Biochemist: What surface of the target does the binder cover?

Structural biologist: The target is an HTH cro/C1-type domain-containing protein from Microbacteriaceae, and the binder is an antibody Fv. It covers a helical face mixing acidic and hydrophobic side chains, part of another helix with the loop that follows, and a stretch near the C-terminus. All structures and binding effects here are computed, not measured.

Biochemist: These are the starting sequences.

Target: MQTNDSSQDGVILSIELLRIARGMTRKDLAEKLGKDQFWIGHRMNNRVMFKFHEIEAIAAAFGLTIEQFLAVPDAIPQPMQAVAS

Starting Fv: VH: EVQLQESGPSLVKPSQTLSLTCSVTGDSLTDEDWSWIRKFPGNKLEYMGYISYDGDEAYHPSLKSRISITRDTSKNQHYLQLSSVTTEDTATYYCANDDMYYWGEGTLVTVSA VL: DIVLTQSPATLSVTPGDSVSLSCRASQSRKYNGHWYQQKSHESPRLLIKYLFIRESGIPSRFSGSGSGTDFTLSINSVETEDFGMYFCQQISKNFYTFGGGTKLEIK

This is the structural model for those sequences.
């Protein structure tokens, strides 16, 4: 099972917010998952949809439950705009 | 520093093939996915398609029958070909990385008899 | 496919004014809204991605907001170098879509 367009956007935003807050590159995250920067980049650019087990692994890599991971965008205060990508 | 430069003819006749080159310095073609975008008179932007780091391509559906994006990794260049052009293909053509962070300067191509 | 409709088409302002530019998507895109600036004779420049994330080197007077179908770019205290075109964008599985643009011009 894989994401649809709406849930994909939420997953992408959660990843960007968490990795930037923790000083991780997209490559750092991909390597923690046993993947490379192209694997993560194709998903972040919507060329490949995340599968559910991939979302679970990403949430675990951030030390979060899947519910906590998916809720990250809902908790954003506006001042996070200064984070570099 | 990554730099992109478009080159090719500035004038193309209707029914001909438009051919443009994007020259990339400061990065390898195999390090990124690369895209073509065009800007029409009246300031409308259209994403045309991309070539991936491993050489696969995908195109905007409205252009799929007329467009080809290819590359030569030994020259660090990628290419746009758009066949059967009309005056409605008159635009400024940009190459960019697919994340849209690096852009070329753009080249105006006029399609006119 | 998703259509992005930007409004207004033109904003005429005096430096120092604060402004908001609107982008409406034909379908809900949640957080998939991105903003570009293009000054005269320049290439587009990415300002903000995923509604909220300002790119490195972009002044703090630029901020983004919205969700669902409505996205807003806000410029607090417009400076003379801010005049030009602004485009919203979304990323979909098959291709990217741009709005029609808003021209920010001096009054």
């Amino acid at each position: 099972m894989q994401t649809n367009d709406s849930s994909q956007d939420g997953v992408i935003l959660s990843i960007e917010l968490l990795r930037i807050a923790r000083g991780m590159t997209r490559k750092d995250l991909a390597e923690k998952l046993g993947k490379d920067q192209f694997w993560i980049g194709h998903r972040m650019n919507n060329r490949v949809m995340f599968k559910f087990h991939e979302i679970e692994a990403i949430a675990a890599a951030f030390g979060l439950t899947i519910e906590q991971f998916l809720a990250v965008p809902d908790a954003i205060p506006q001042p996070m705009q200064a984070v570099a990508s | 520093e990554v730099q992109l430069q478009e080159s090719g003819p500035s004038l193309v006749k209707p029914s001909q093939t438009l051919s443009l080159t994007c020259s990339v310095t400061g990065d390898s073609l195999t390090d990124e996915d690369w895209s073509w975008i065009r800007k029409f008179p009246g300031n409308k932007l259209e994403y045309m398609g991309y070539i991936s780091y491993d050489g696969d391509e995908a195109y905007h559906p409205s252009l799929k029958s007329r467009i080809s994006i290819t590359r030569d990794t030994s020259k660090n260049q990628h290419y746009l070909q758009l066949s059967s052009v009309t005056t409605e293909d008159t635009a400024t053509y940009y190459c960019a990385n697919d994340d849209m962070y690096y852009w070329g300067e753009g080249t105006l191509v006029t399609v006119s008899a | 496919d998703i259509v992005l409709t930007q409004s207004p088409a033109t904003l005429s302002v005096t430096p120092g004014d604060s402004v908001s530019l609107s982008c409406r998507a034909s379908q809900s895109r949640k957080y998939n809204g991105h903003w570009y600036q293009q000054k005269s004779h320049e290439s587009p420049r990415l300002l903000i991605k995923y509604l909220f994330i300002r790119e490195s080197g972009i002044p703090s007077r630029f901020s983004g907001s919205g969700s669902g179908t409505d996205f807003t770019l806000s410029i607090n205290s417009v400076e003379t170098e801010d005049f030009g075109m602004y485009f919203c964008q979304q990323i979909s599985k098959n291709f990217y879509t741009f709005g029609g643009g808003t021209k920010l011009e001096i009054k």

How do we tell the residues apart?

Structural biologist: H: and L: mark the heavy and light chains, numbered sequentially along each, and target residues have no prefix. The light chain lies across Asp9, Ile12, Leu13 and Glu16, the heavy chain meets Phe38 and His42, and both reach Asn45 and Arg47. Each mutant is built on the running best and compared with it.

Biochemist: What does H:Y53K, in CDR-H2, do?

Structural biologist: Predicted affinity is lower. H:Tyr53 rests against Phe38 and His42, whereas the lysine mutant cannot be placed reliably, so its contacts are uncertain. A flexible, charged chain is plausibly a poor partner for those rings. We keep the starting design.

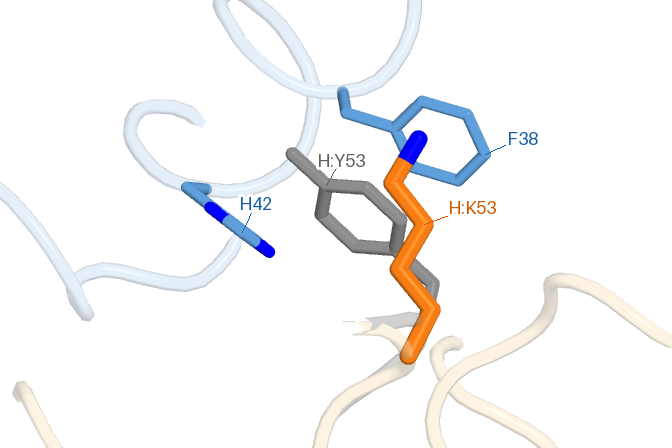
H:Y53K is laid onto the earlier design's pose near Phe38 and His42, with the old side chain gray, the new one orange and target residues blue. Throughout, dashed lines are the polar contacts of just the one model drawn; the text follows the consensus of the predictions, so the two can differ.

Biochemist: And L:F52I, in CDR-L2?

Structural biologist: It is predicted to bind far better. The phenylalanine lies against Leu13 and Ile76, while isoleucine only grazes Leu13 and Leu17, so local contacts do not explain the gain. Elsewhere, H:Asp31 meets Phe38, L:Arg29 hydrogen-bonds to Asn46, and L:Lys93 reaches Arg47. Perhaps removing the bulky ring lets the whole Fv settle more comfortably. This becomes the running best.

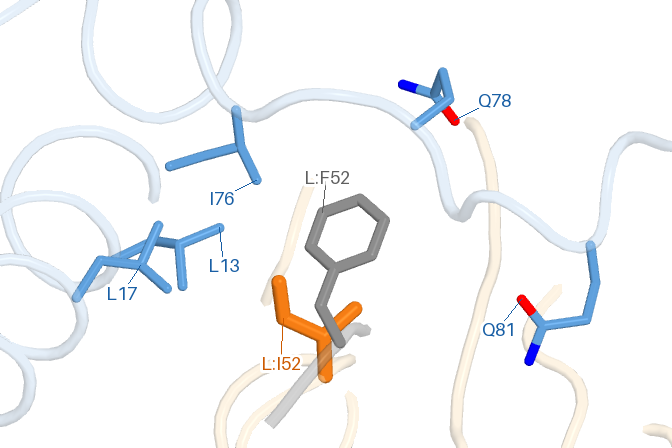
L:F52I is shown with Leu13, Leu17 and Ile76.

Biochemist: What about H:Y53H together with L:K30Y, in CDR-L1?

Structural biologist: The pair is predicted to improve binding. Histidine keeps the contact with Phe38 but gives up His42. L:Tyr30 lies against Asp9, which the lysine hardly reached despite its complementary charge. L:Tyr50 gains a hydrogen bond to Arg26 and contact with Met44, while L:Tyr31 leaves Asp9 and Gly10, and L:Arg29 loses its bond to Asn46. Neither substitution can take the credit alone, and both are carried forward.

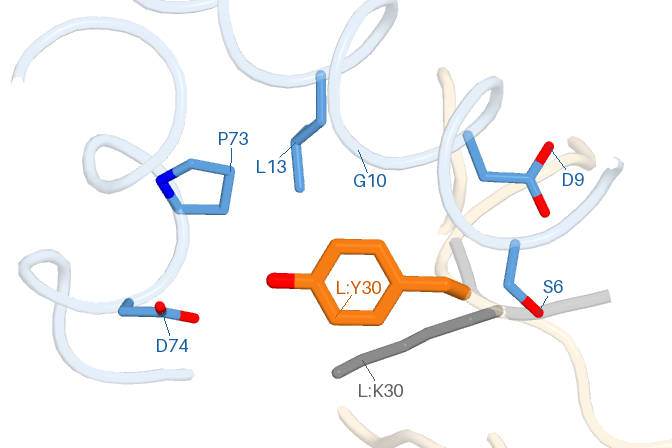
L:K30Y is shown with Asp9, Gly10 and Leu13.

Biochemist: How does L:Y50P, in CDR-L2, fare?

Structural biologist: Predicted affinity is much lower. L:Tyr50 fits against Ile12, Glu16 and Met44 and hydrogen-bonds to Arg26 and the Met44 backbone. Proline has neither the reach nor the hydroxyl, and merely brushes Ile12, Leu13 and Glu16. L:Tyr96 also loses its hydrogen bonds to the Asn45 backbone and Arg47, suggesting that the disruption spreads. The tyrosine stays.

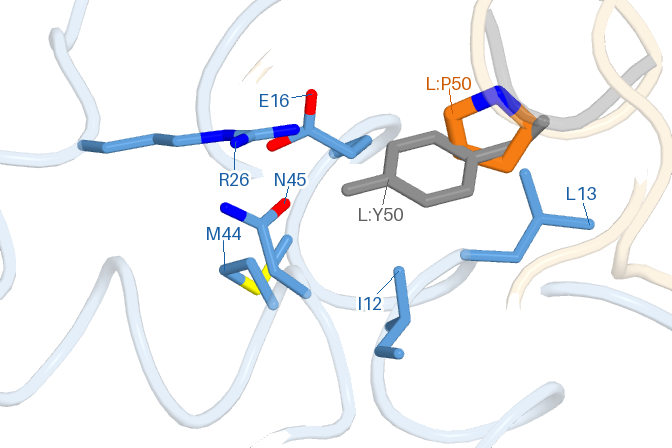
L:Y50P is shown with Ile12, Glu16, Arg26 and Met44.

Biochemist: Back in CDR-L1, what happens with L:Y31L?

Structural biologist: This mutant is predicted to bind far worse. Tyrosine contacts Leu13, and leucine touches both Leu13 and Asp9, but the Fv shifts on the target. L:Tyr30 loses Asp9, and L:Tyr50 loses its Arg26 bond and its packing against Met44. The branched side chain may disturb how its neighbours sit, so it is not kept.

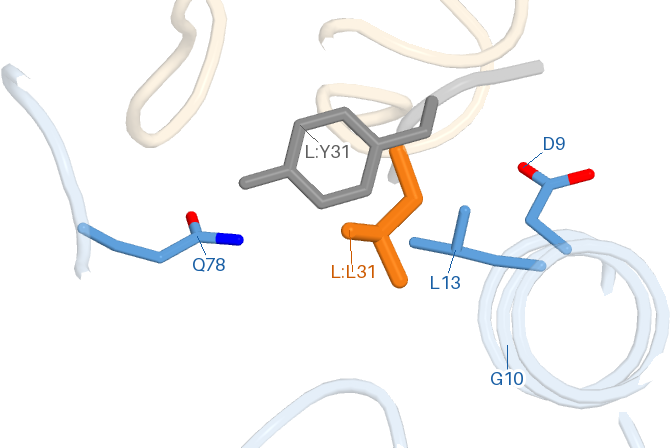
L:Y31L is shown with Asp9, Gly10 and Leu13.

Biochemist: And L:Y30S combined with L:K93P, in CDR-L3?

Structural biologist: Predicted affinity is about the same. Serine makes no lasting contact where tyrosine covered Asp9. Proline trades the lysine's contact with Met49 for one with Asn46, which L:Ile91 now also rests against. A loss and a gain could be cancelling, but the pair cannot establish that. Neither is carried forward.

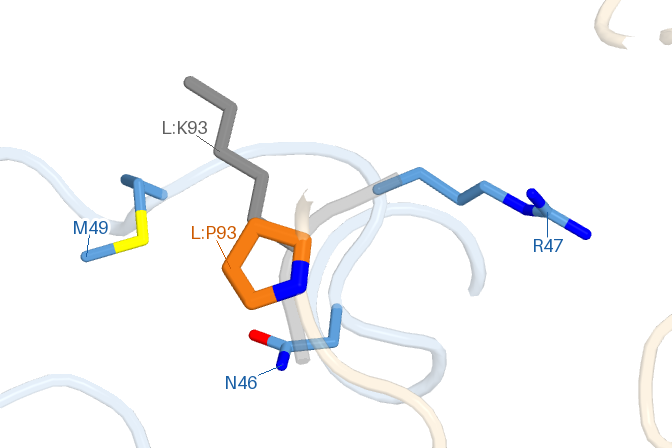
L:K93P is shown with Asn46, Arg47 and Met49.

Biochemist: What does L:N32K do in CDR-L1?

Structural biologist: It is predicted to impair binding severely. L:Asn32 sits against Asp9 and hydrogen-bonds to it. Lysine still touches Asp9 but forms neither that bond nor a salt bridge. The short amide apparently has the geometry this spot needs, and an opposite charge does not make up for it. Asparagine remains.

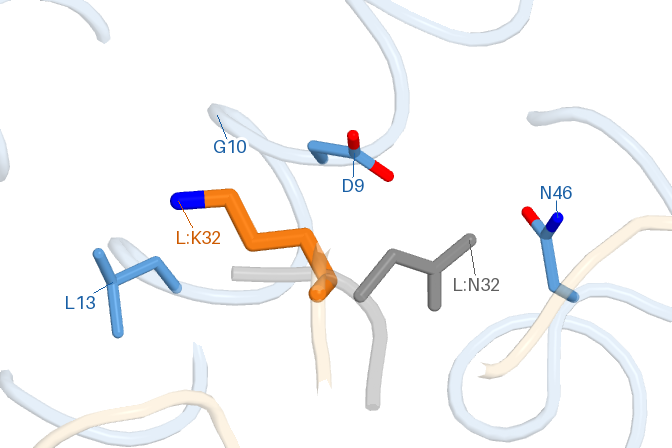
L:N32K is shown with Asp9, Leu13 and Asn46.

Biochemist: What about L:I91N, in CDR-L3?

Structural biologist: Predicted affinity is higher. Asparagine gives up the isoleucine's contact with Asn45 but preserves the hydrogen bond from its own backbone to Asn46. Elsewhere, L:Tyr30 gains Leu13, L:Tyr31 gains Ile76 and L:Ile53 gains Ile20, although L:Tyr50 eases off Met44 and L:Ile52 off Leu13. A polar residue may suit this asparagine-rich spot, or the benefit may come from the repacking. This is the new running best.

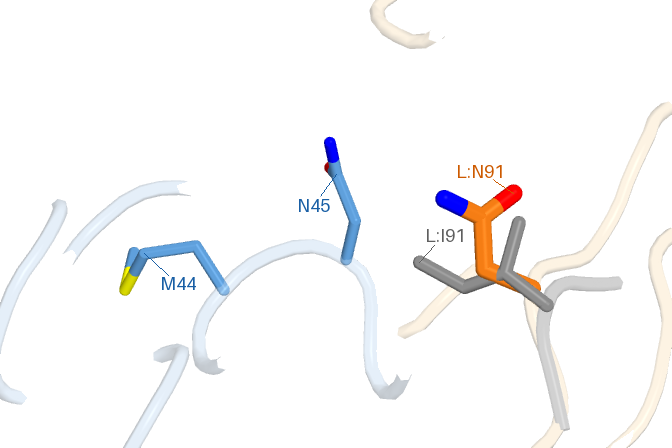
L:I91N is shown with Met44 and Asn45.

Biochemist: On the heavy chain, how does H:Y50E in CDR-H2 fare?

Structural biologist: The mutant is predicted to bind worse. Tyrosine lies against Arg47, and glutamate keeps that contact and adds a salt bridge, with H:Asp33 forming one too. However, Arg47 loses its salt bridge to H:Asp98 and hydrogen bond to H:Tyr47, and H:Asp99 lets go of Asn45. The added acid seems to compete with an existing network, so we drop it.

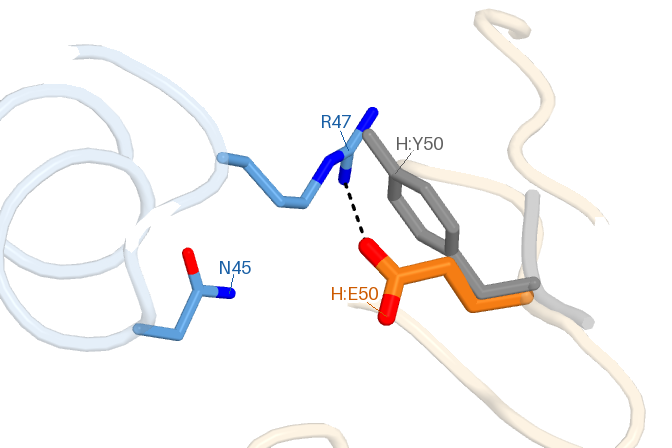
H:Y50E is shown with Asn45 and Arg47.

Biochemist: And H:H53L, in the same loop?

Structural biologist: Predicted affinity is lower. Both side chains rest on Phe38, so the contacts alone do not explain the difference. A flat ring may match the phenylalanine better than a branched aliphatic group. Histidine stays.

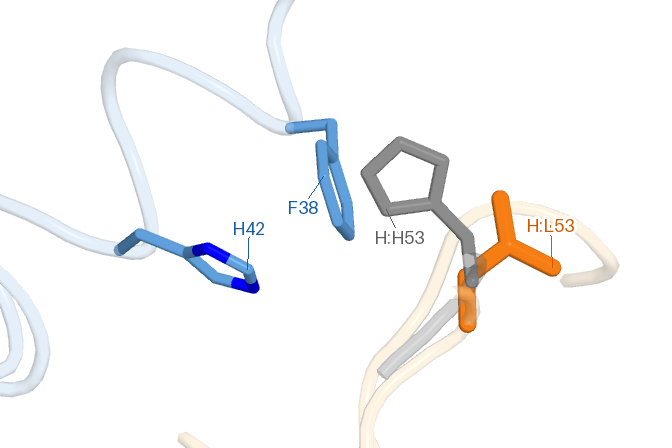
H:H53L is shown with Phe38 and His42.

Biochemist: What happens with L:K49R, in the framework?

Structural biologist: Predicted binding is essentially unchanged. Lysine lies against Glu16 and forms a salt bridge with it, close to the positive Arg19. Arginine preserves the bridge but approaches Arg26 as well as Arg19. Either base seems able to serve Glu16, and the running best keeps lysine.

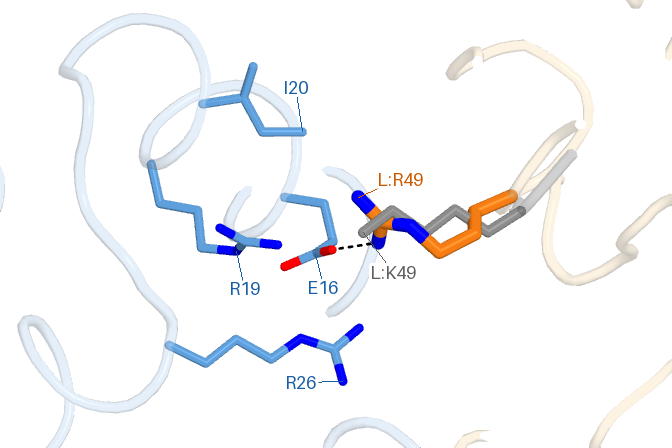
L:K49R is shown with Glu16, Arg19 and Arg26.

Biochemist: And L:K49Y at that position?

Structural biologist: That is predicted to impair binding. Tyrosine touches Glu16 and hydrogen-bonds to it, but the salt bridge is gone. Next door, L:Tyr50 loses Glu16 and its bonds to Arg26 and the Met44 backbone, bonding to Asp9 instead. Losing the charge and unsettling that neighbour could both contribute. We retain lysine.

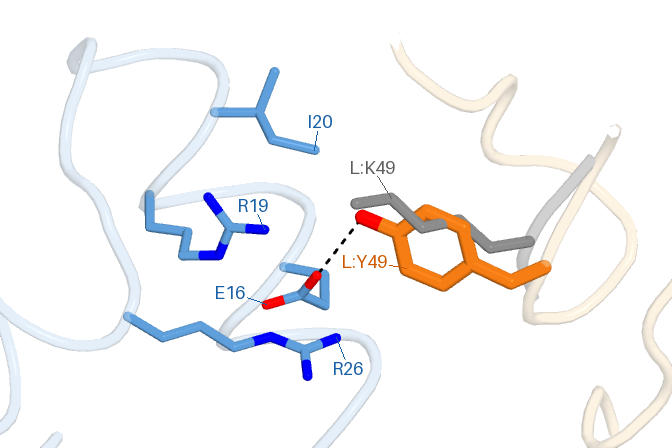
L:K49Y is shown with Glu16, Arg19 and Arg26.

Biochemist: What does H:Y50L do?

Structural biologist: It is predicted to bind worse. Leucine touches Arg47 as tyrosine does, but H:Tyr47 loses its hydrogen bond to that arginine and L:Tyr96 stops packing against it. Since glutamate also disrupts these surroundings, the ring probably helps position Arg47 among its partners. H:Tyr50 stays.

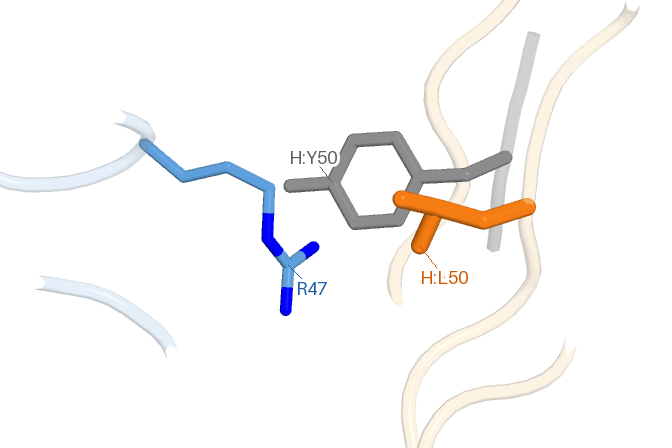
H:Y50L is shown with Arg47.

Biochemist: How about L:Y30S on its own?

Structural biologist: Predicted affinity is lower. Tyrosine now spans Asp9, Gly10 and Leu13, while serine just skims Ser6, Asp9 and Gly10, and L:Ile53 loses Ile20. The broad ring seems useful over this part of the helix, and we keep it. The earlier neutral result included L:K93P and preceded L:I91N, so either could account for the difference.

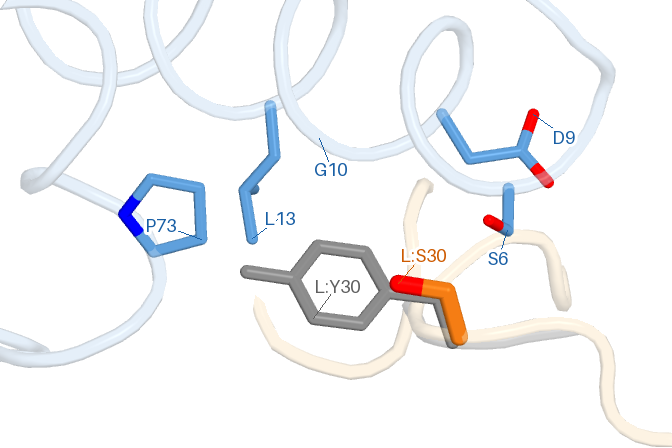
L:Y30S is shown with Ser6, Asp9, Gly10 and Leu13.

Biochemist: And its neighbour, with L:Y31K?

Structural biologist: There is no clear change in predicted affinity. Tyrosine contacts Leu13 and Ile76, and lysine keeps only Leu13. L:Ile52 meanwhile exchanges Ile76 for Leu13, Leu17 and Gln78. A ring is apparently not essential, and an unbranched chain may fit where leucine did not, though leucine was in an earlier background. The running best keeps tyrosine.

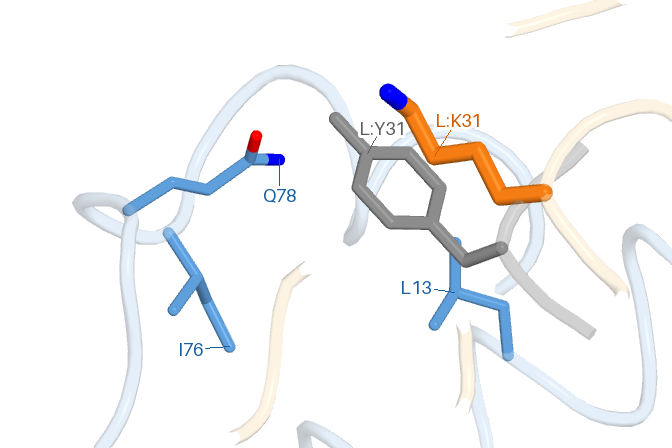
L:Y31K is shown with Leu13, Ile76 and Gln78.

Biochemist: What about L:I52V?

Structural biologist: It is predicted to bind about equally well. Valine touches Ile76 just as isoleucine does, so the extra carbon appears to add little. That fits a preference for something more compact than the original phenylalanine. Isoleucine is retained.

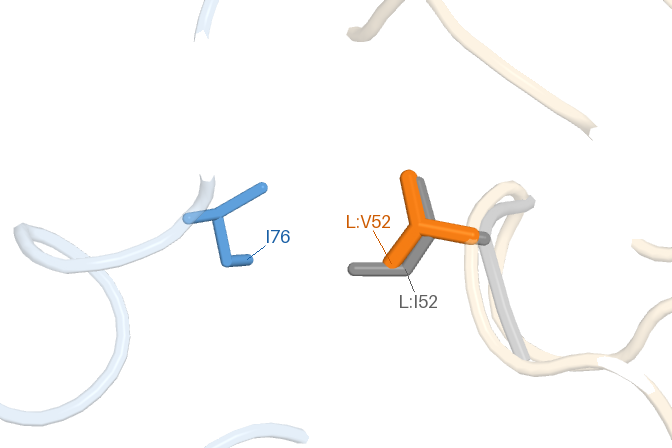
L:I52V is shown with Ile76.

Biochemist: And L:Y50W together with L:Y96M, in CDR-L3?

Structural biologist: Predicted affinity is far lower. Tryptophan lies against Asp9, Ile12 and Leu13, giving up Glu16 and the tyrosine's hydrogen bonds to Arg26 and the Met44 backbone. Methionine finds no stable partner, whereas L:Tyr96 rests on Arg47 and bonds to it and the Asn45 backbone. Both substitutions remove a bonding hydroxyl, but their shares of the loss cannot be separated. Neither is kept.

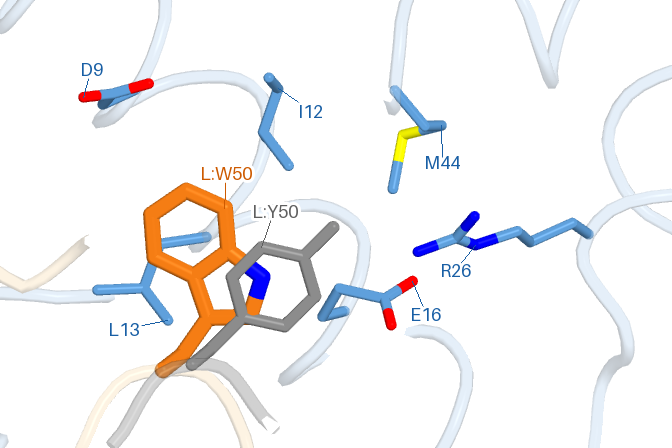
L:Y50W is shown with Asp9, Ile12, Leu13, Glu16, Arg26 and Met44.

Biochemist: Which design is best overall?

Structural biologist: The one carrying H:Y53H, L:K30Y, L:F52I and L:I91N. It is predicted to bind far better than the start, and its interface is modelled with confidence.

Final Fv: VH: EVQLQESGPSLVKPSQTLSLTCSVTGDSLTDEDWSWIRKFPGNKLEYMGYISHDGDEAYHPSLKSRISITRDTSKNQHYLQLSSVTTEDTATYYCANDDMYYWGEGTLVTVSA VL: DIVLTQSPATLSVTPGDSVSLSCRASQSRYYNGHWYQQKSHESPRLLIKYLIIRESGIPSRFSGSGSGTDFTLSINSVETEDFGMYFCQQNSKNFYTFGGGTKLEIK

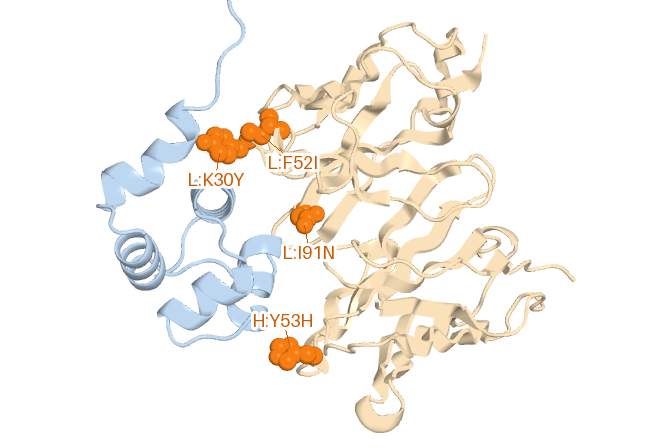
The whole final complex shows the target in pale blue, the binder in pale orange and the side chains that differ from the start as orange spheres.

Biochemist: So what does this target want from a binder?

Structural biologist: Along the Asp9 to Ile20 helix, the predictions favor the short amide of L:Asn32 on Asp9, the broad ring of L:Tyr30 over Gly10 and Leu13, and lysine or arginine at L:49 for Glu16. L:Tyr50 supplies both a ring against Ile12 and hydrogen bonds to Arg26 and the Met44 backbone. Near Ile76, they favor isoleucine or valine at L:52, while L:31 accepts tyrosine or lysine.

Across the rest of the site, they favor a ring at H:53 against Phe38 and asparagine at L:91 beside Asn46. Arg47 appears best held by H:Tyr50, with H:Tyr47, H:Asp98 and L:Tyr96 around it, though those supporting residues are not varied singly.

They argue against phenylalanine at L:52, leucine at L:31 or either CDR-H2 position, proline at L:50 and tyrosine at L:49. They also discourage adding a charge merely because its opposite is nearby, as with lysine at L:32 or glutamate at H:50, where existing hydrogen bonds are lost.